The binder covers an exposed face of a small β-sheet, where aromatic side chains lie among loops and strands bearing lysines and glutamates. This surface belongs to a bacterial cold-shock protein, and the binder is a nanobody. All structures and outcomes here are model predictions, and none has been tested by experiment.

Target sequence: MPTGTVKWFNPEKGYGAINPDDGSAEVFVHHTSISASGFRNLDEGQAVEYDVTDGPKGPQAENVTSA

Starting nanobody: QVQLQESGGGLVAAGGSLRLSCAASGNTDSIDVMGWYRQAPGKERELVASILVDRFTYYADSVKGRFTISRDNAKNTVYLAMASLKPEDTAVYYCAAQTGLRDGPDIFGLRNVNYWGQGTQVTVSS

Predicted structure:
Amino acid sequence: MPTGTVKWFNPEKGYGAINPDDGSAEVFVHHTSISASGFRNLDEGQAVEYDVTDGPKGPQAENVTSA
Amino acid sequence: QVQLQESGGGLVAAGGSLRLSCAASGNTDSIDVMGWYRQAPGKERELVASILVDRFTYYADSVKGRFTISRDNAKNTVYLAMASLKPEDTAVYYCAAQTGLRDGPDIFGLRNVNYWGQGTQVTVSS
Repeated sequence: MPTGTVKWFNPEKGYGAINPDDGSAEVFVHHTSISASGFRNLDEGQAVEYDVTDGPKGPQAENVTSA
Repeated sequence: QVQLQESGGGLVAAGGSLRLSCAASGNTDSIDVMGWYRQAPGKERELVASILVDRFTYYADSVKGRFTISRDNAKNTVYLAMASLKPEDTAVYYCAAQTGLRDGPDIFGLRNVNYWGQGTQVTVSS
């Protein structure tokens, strides 16, 4: 399960970026990919677990939960 | 409202290069995604490249390694650098902008684009 730290999240726009713990490139996260049992909002510096999906618009985070 | 103005199209020999520009004006602070679609005669309009807030770029498989999208935030302008052009790249290229992101996975899909430019013709001769 990939893990990382929220680099930034804009709650007004509903999206942000995750810095993966393994040092790979930042991953886009949309608020709809945040678990319904978790936050629909993320805080800068928050530790998260997530999946990466290869969508038609490139890789993005899914099933994002607090770690 | 947002207005998009493309420039830089033209006729070029195969293997050549062109750089498209798209200047956005109006309420540009609301733009989250800019990018390029293209449409050849008799074909569907297809996504070429997009850039989300100047950080997350996407390229269609057919153009990866040959095209580069970039954004100049000071000018509210997006560029498409096209290299190693092929005759199959011949199409009308449309600048597109999305204001806000829809819920769900289809970011910058055709139905999510809010504004289109008028198009600029790119013709690659064999």

Numbering is sequential along each chain and follows no antibody scheme. Substitutions are always in the binder, and each set is made on, and compared with, the working design, the best so far.

Q: V33 in CDR1, and V113 and N114 in CDR3, make no steady contact with the target. What does V33→I/V113→P/N114→D do?

A: It is predicted to be deleterious, with no reliable binding pose. Contacts do not explain this, though these residues may support the loops from behind.

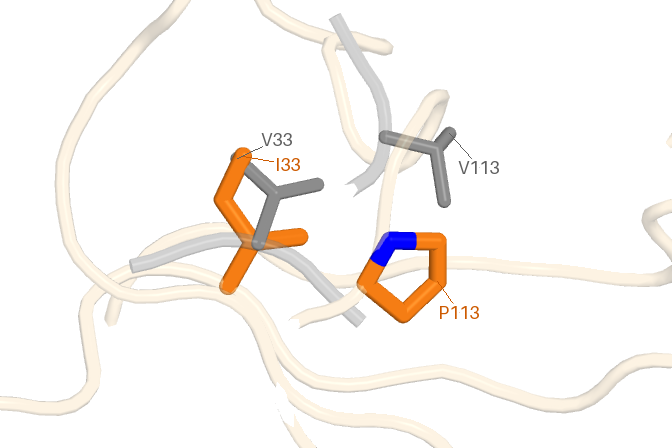
V33→I and V113→P, with old side chains gray and new ones orange; target residues, blue in other close-ups, are too distant to appear. Each close-up shows one of several predicted models, with close polar atoms joined by dashes; some don't hold up in repeat predictions, and the text doesn't count them.

Q: In CDR3, D103 has no steady partner, P105 grazes target Q60, and G109 grazes target K57. How does D103→H/P105→L/G109→F fare?

A: The prediction is deleterious, and the binder's placement is uncertain. Replacing both a proline and a glycine could alter the loop's shape.

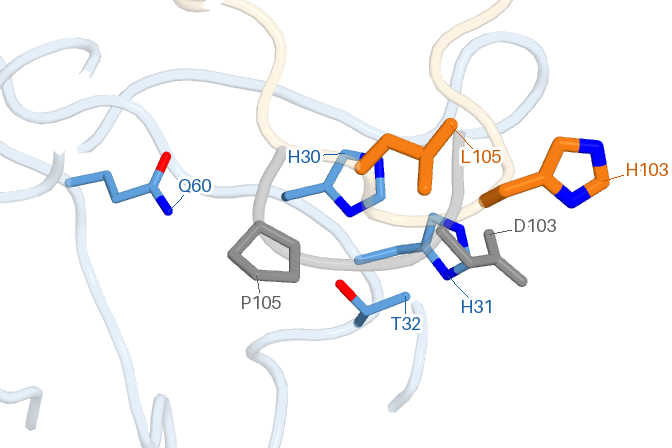
P105→L and D103→H, overlaid on the earlier pose, near target H30, H31 and Q60.

Q: R55 in CDR2 forms a salt bridge with target E26 but lies near the like charge of target K7. D29 in CDR1 brushes target K13, as G109 does target K57. What about D29→V/R55→P/G109→L?

A: This design is predicted to be neutral and is not kept. No dependable pose emerges, but losing an attraction and a repulsion together might balance out.

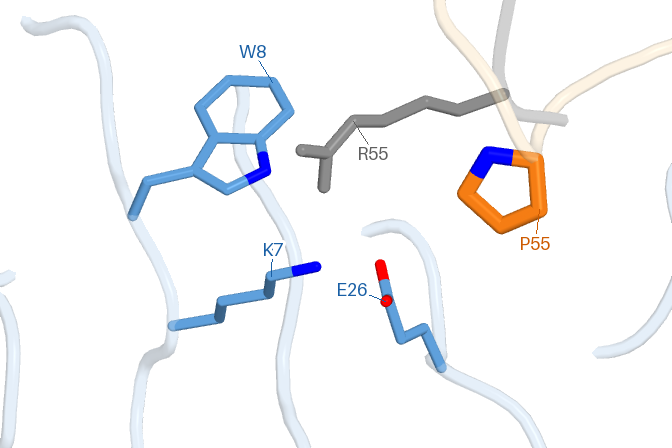
R55→P beside target K7, W8 and E26.

Q: R55→H/Y58→S/I107→V changes that arginine again, along with CDR2's Y58, which rests on target K57, and CDR3's I107, which rests on target F28. What follows?

A: The predicted effect is neutral, so the starting sequence stays. Without a trustworthy pose, it is unclear why trimming these packing side chains makes so little difference.

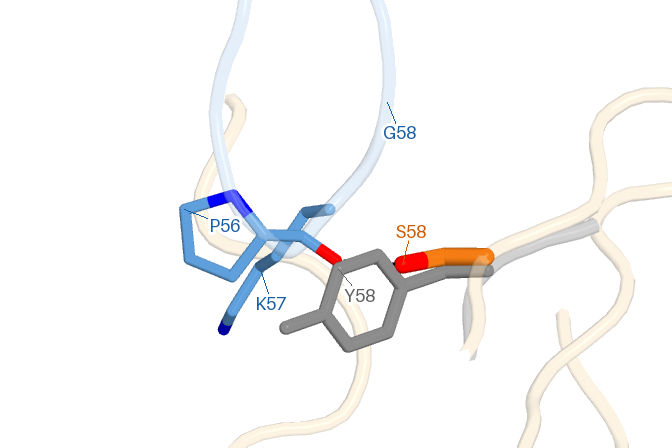
Y58→S beside target P56, K57 and G58.

Q: V53 in CDR2 lies against target Y15, R55 sits between target K7 and E26, and G109 skims target K57. What comes of V53→A/R55→M/G109→I?

A: It is predicted to be beneficial and becomes the working design. A53 meets target W8, M55 lies against target W8, A17 and E26, and I109 still only skims the lysine. Binder P105 gains packing with target H30 and a backbone hydrogen bond to target Q60. Methionine plausibly suits the tryptophan while avoiding repulsion from target K7, though its contribution is not isolated.

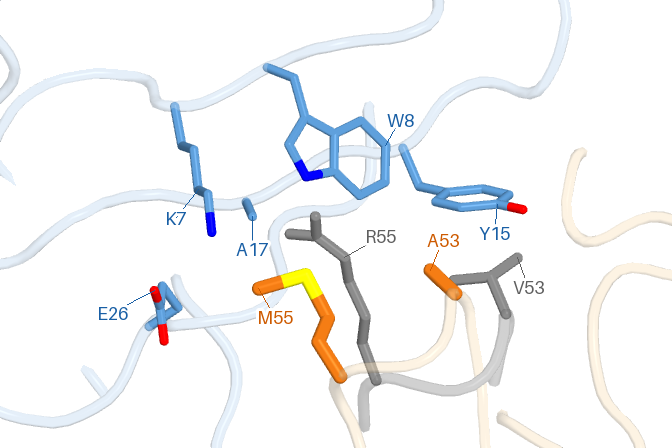
R55→M and V53→A among target K7, W8, Y15, A17 and E26.

Q: D29 brushes target K13, Y58 rests on target K57, and V113 has no steady contact. Does D29→N/Y58→F/V113→I change anything?

A: The set is predicted to be neutral and is set aside. F58 spreads across target P56, K57 and G58, while N29 and I113 behave like their predecessors. Binder R102 loses contact with target P11 and K13, perhaps offsetting the broader packing.

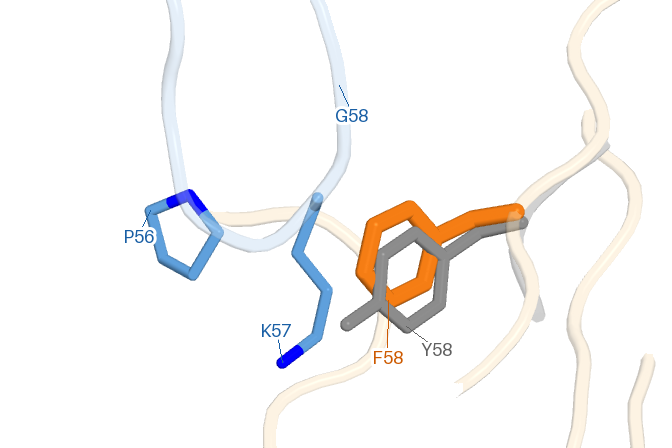
Y58→F beside target P56, K57 and G58.

Q: L52 in CDR2 touches target Y15 and F28, Y58 touches target K57, and the backbone of G104 in CDR3 hydrogen-bonds to target H30. How does L52→I/Y58→F/G104→N compare?

A: Predicted to be beneficial, it is carried forward. I52 and F58 keep the same partners, while N104 has no steady contact. The backbones of binder D29 and R102 gain hydrogen bonds to target K13 and H30, respectively. Binder F108 replaces framework L47 against target K57, and binder P105 loses its bond to target Q60. The gain may come from the loops settling differently.

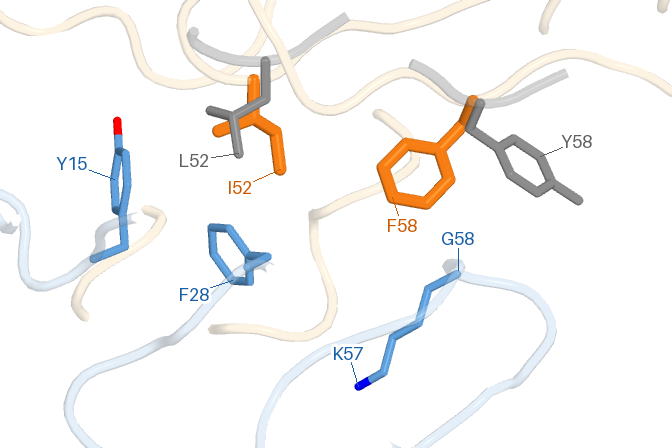
L52→I and Y58→F with target Y15, F28, K57 and G58.

Q: The backbone of D29 bonds to target K13, and F56 in CDR2 covers target A17, E26, V27 and F28. R102 in CDR3 lies along target K13, G14 and H31 and hydrogen-bonds to target P11, H30 and H31. What does D29→G/F56→H/R102→Y do?

A: It is predicted to be deleterious. G29 and Y102 preserve the bonds made by their backbones, but the arginine's bond to target P11 disappears. H56 reaches only target E26 and F28, and binder M55 leaves target A17 and E26. Both the thinner packing and the missing bond could contribute.

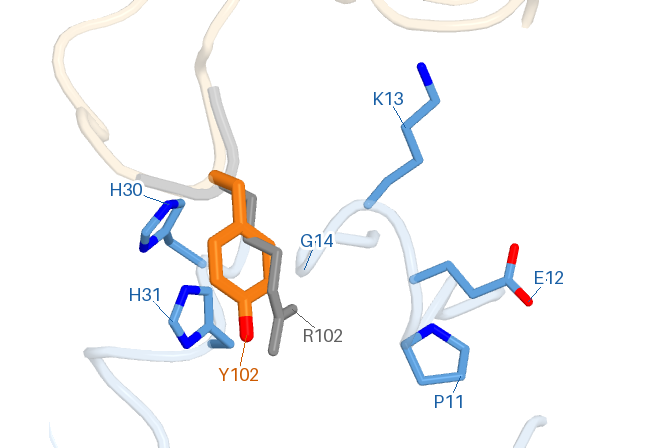
R102→Y near target P11, K13, G14, H30 and H31.

Q: In CDR1, the backbone of I31 bonds to target K13, while D32 forms a salt bridge with that lysine and both touches and hydrogen-bonds to target Y15. F56 covers the patch around target F28. What about I31→L/D32→K/F56→I?

A: The prediction is strongly deleterious, with no credible pose. Lysine at 32 would face another positive charge, and isoleucine probably cannot match the broad ring at 56.

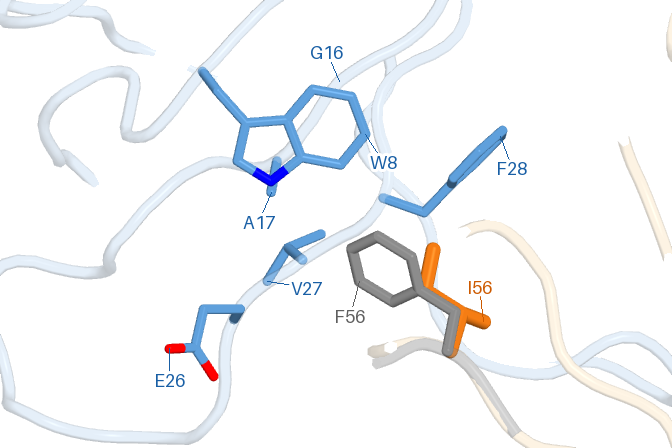
F56→I, overlaid on the earlier pose, near target A17, E26, V27 and F28.

Q: D32 pairs with target K13 and Y15, while F58 and CDR3's F108 both lean on target K57. How does D32→G/F58→L/F108→W fare?

A: This combination is predicted to be strongly deleterious, and the binder cannot be placed reliably. Glycine removes the carboxylate, a likely cost, and resizing the phenylalanines may disturb packing around target K57.

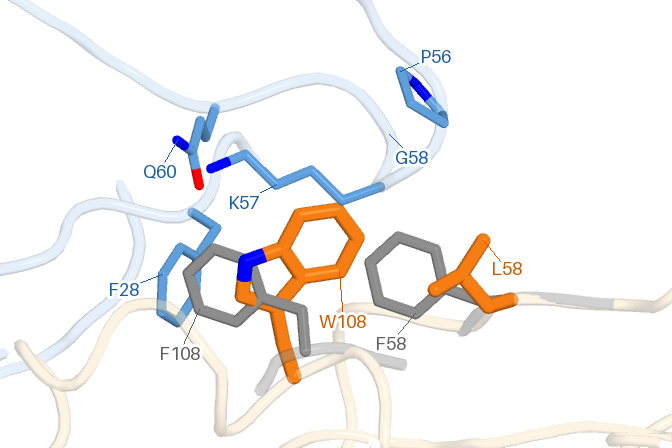
F108→W and F58→L, overlaid on the earlier pose, near target F28, P56, K57 and Q60.

Q: I52 and CDR3's L101 share target Y15 and F28, the backbone of L101 bonds to target H30, and F58 meets target K57. What follows from I52→V/F58→Y/L101→P?

A: A strongly deleterious effect is predicted, with the pose unresolved. Shorter side chains may leave the target's rings less covered, and proline, which restricts the backbone and lacks an amide hydrogen, could distort CDR3.

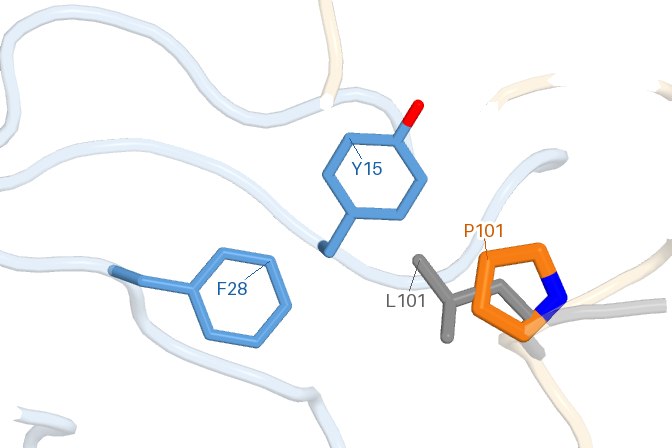
L101→P beside target Y15 and F28.

Q: I31, D32 and R102 all contact target K13, with D32 also reaching target Y15 and R102 spanning target P11 and H31. What is the effect of I31→W/D32→Q/R102→Q?

A: It is predicted to be strongly deleterious and yields no dependable pose. Glutamine can hydrogen-bond, but it offers neither aspartate's charge nor arginine's reach. Either loss might matter, as might the bulk of tryptophan.

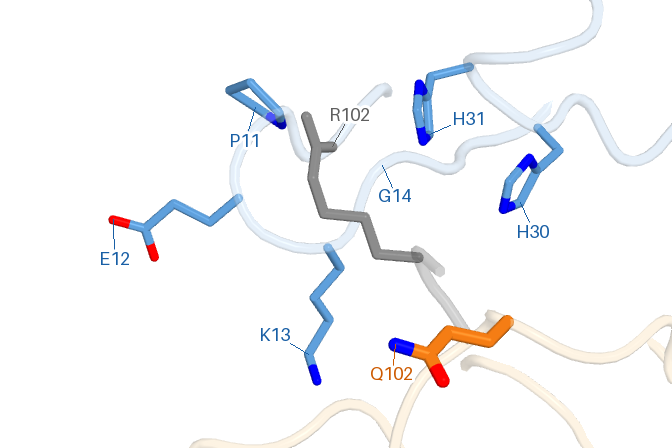
R102→Q, overlaid on the earlier pose, near target P11, K13, H30 and H31.

Q: F56 sits against target A17 and E26 through F28, P105 rests on target H30, and I109 now has no steady partner. How does F56→Y/P105→N/I109→N compare?

A: The design is predicted to be strongly deleterious, its placement uncertain. Tyrosine adds only a hydroxyl, but burying one without a partner can be costly. The asparagines could also reshape CDR3.

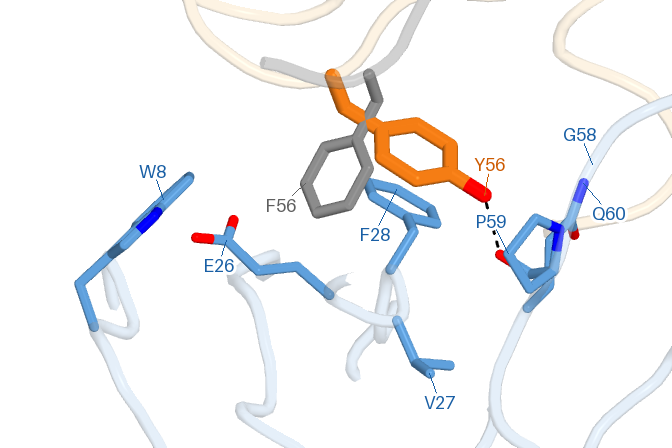
F56→Y near target W8, E26, V27, F28 and P59.

Q: F56→S/F58→Y/D106→Y alters the same ring and two neighbors of target K57: F58, which lies against it, and CDR3's D106, which forms a salt bridge with it. What happens?

A: The predicted outcome is strongly deleterious, without a convincing pose. Serine would leave much of the patch around target F28 bare, and losing the salt bridge may add to the cost.

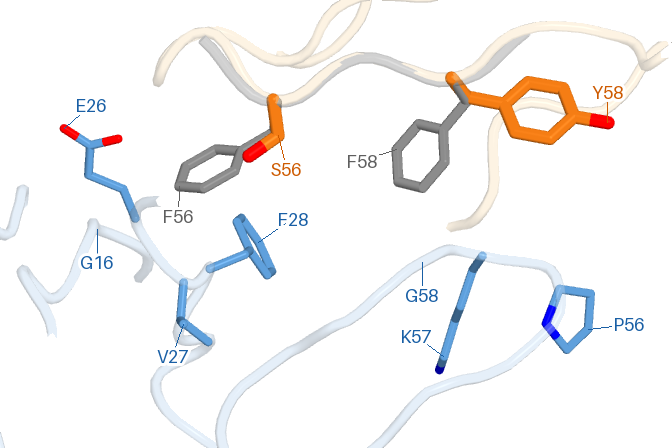
F56→S and F58→Y, overlaid on the earlier pose, near target E26, V27, F28 and K57.

Q: S30 in CDR1 grazes target K13, F58 meets target K57, and P105 meets target H30. What does S30→T/F58→Y/P105→A do?

A: It is predicted to be neutral, and the working design stands. T30 and A105 keep the old contacts, Y58 adds target P56, and binder I107 picks up target Q60. Position 58 seems to accept either ring, and proline appears dispensable at 105.

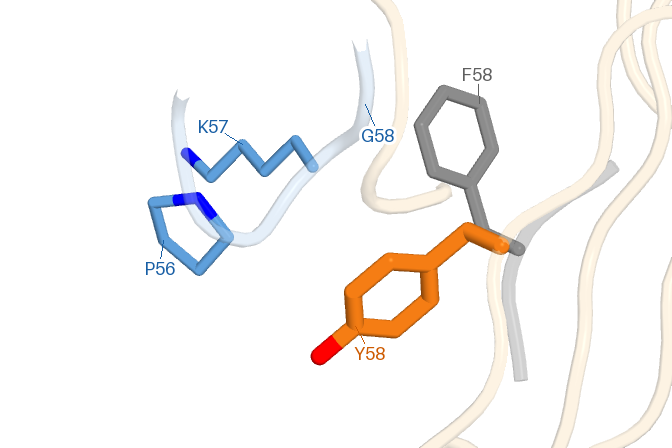
F58→Y beside target P56, K57 and G58.

Q: With F56 on the patch around target F28, P105 on target H30, and I109 lacking steady contact, how does F56→L/P105→G/I109→Y fare?

A: The set is predicted to be strongly deleterious, and no reliable pose is found. Leucine is hydrophobic but lacks a flat ring, so shape may matter at 56. Glycine might also loosen CDR3.

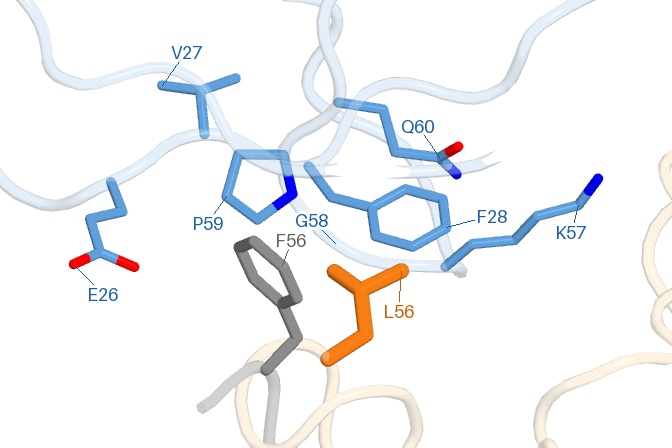
F56→L near target E26, V27, F28 and K57.

Q: D29 bonds to target K13 through its backbone, S30 grazes the same lysine, and V113 has no steady partner. What comes of D29→N/S30→T/V113→I?

A: It is predicted to be strongly beneficial and becomes the working design. Contacts at the substituted positions are unchanged. Around target K57, binder L47 returns, I107 adds a backbone hydrogen bond, and F108 withdraws. These shifts do not readily explain so large a gain. Each substitution appeared earlier in a neutral set, which suggests that their effects depend on the surrounding sequence.

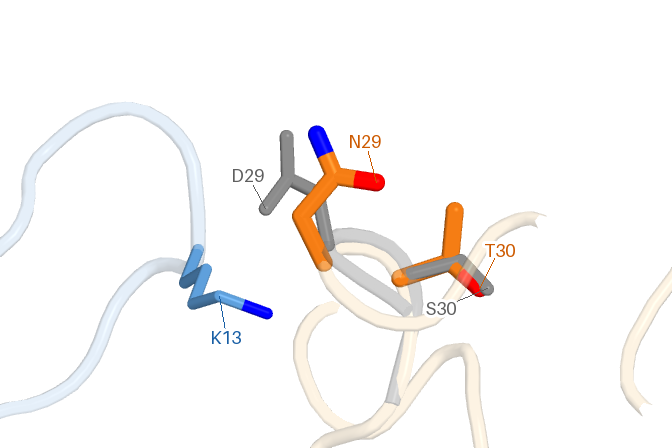
D29→N and S30→T beside target K13.

Q: A53 touches target W8, and R102 links target P11, K13 and G14 with target H30 and H31. I107 lies on target F28 and K57, bonding to the latter through its backbone. What about A53→L/R102→K/I107→T?

A: The prediction is strongly deleterious, with the pose in doubt. Leucine may crowd the tryptophan, lysine keeps arginine's charge without its hydrogen-bonding geometry, and threonine brings a hydroxyl to a hydrophobic contact. Any of these could be responsible.

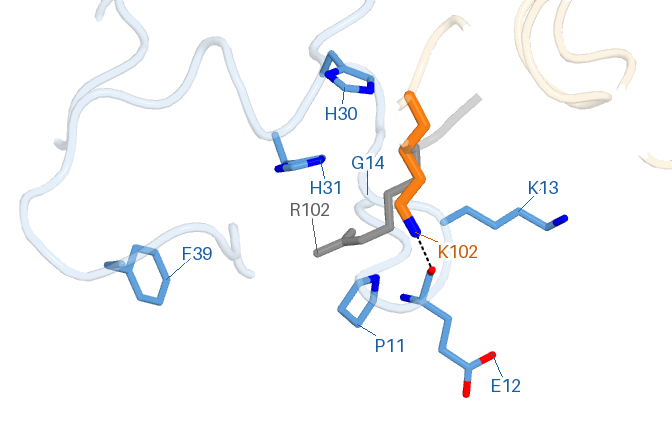
R102→K near target P11, K13, G14, H30 and H31.

The best design overall carries D29→N/S30→T/L52→I/V53→A/R55→M/Y58→F/G104→N/G109→I/V113→I. Together these are predicted to be strongly beneficial relative to the start, with moderate confidence in the modelled interface.

Final nanobody: QVQLQESGGGLVAAGGSLRLSCAASGNTNTIDVMGWYRQAPGKERELVASIIADMFTFYADSVKGRFTISRDNAKNTVYLAMASLKPEDTAVYYCAAQTGLRDNPDIFILRNINYWGQGTQVTVSS

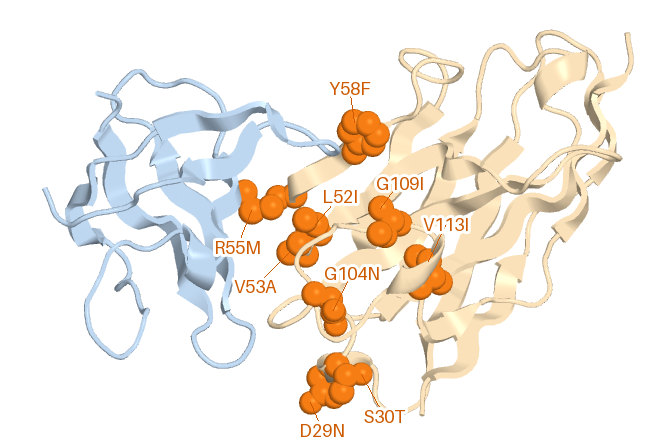
The whole final complex, with the target pale blue, the binder pale orange, and side chains that differ from the start as orange spheres.

The predictions favor hydrophobic cover for the target's aromatic face: binder I52 and L101 on target Y15, binder I52, F56 and I107 on target F28, and a small A53 with an uncharged M55 on target W8. At binder position 58, either phenylalanine or tyrosine suits target K57. Around this core they favor polar anchors, with aspartate at 32 facing target K13 and Y15, arginine at 102 reaching the backbone of target P11, and binder backbone hydrogen bonds to target K13, H30, H31 and K57.

They disfavor replacing binder F56 or R102, even with similar residues, removing the negative charge at 32, and putting proline at 101. Because every substitution came with others, these preferences are inferences, best supported at 32, 56 and 102, where several different replacements all belong to designs predicted to be deleterious.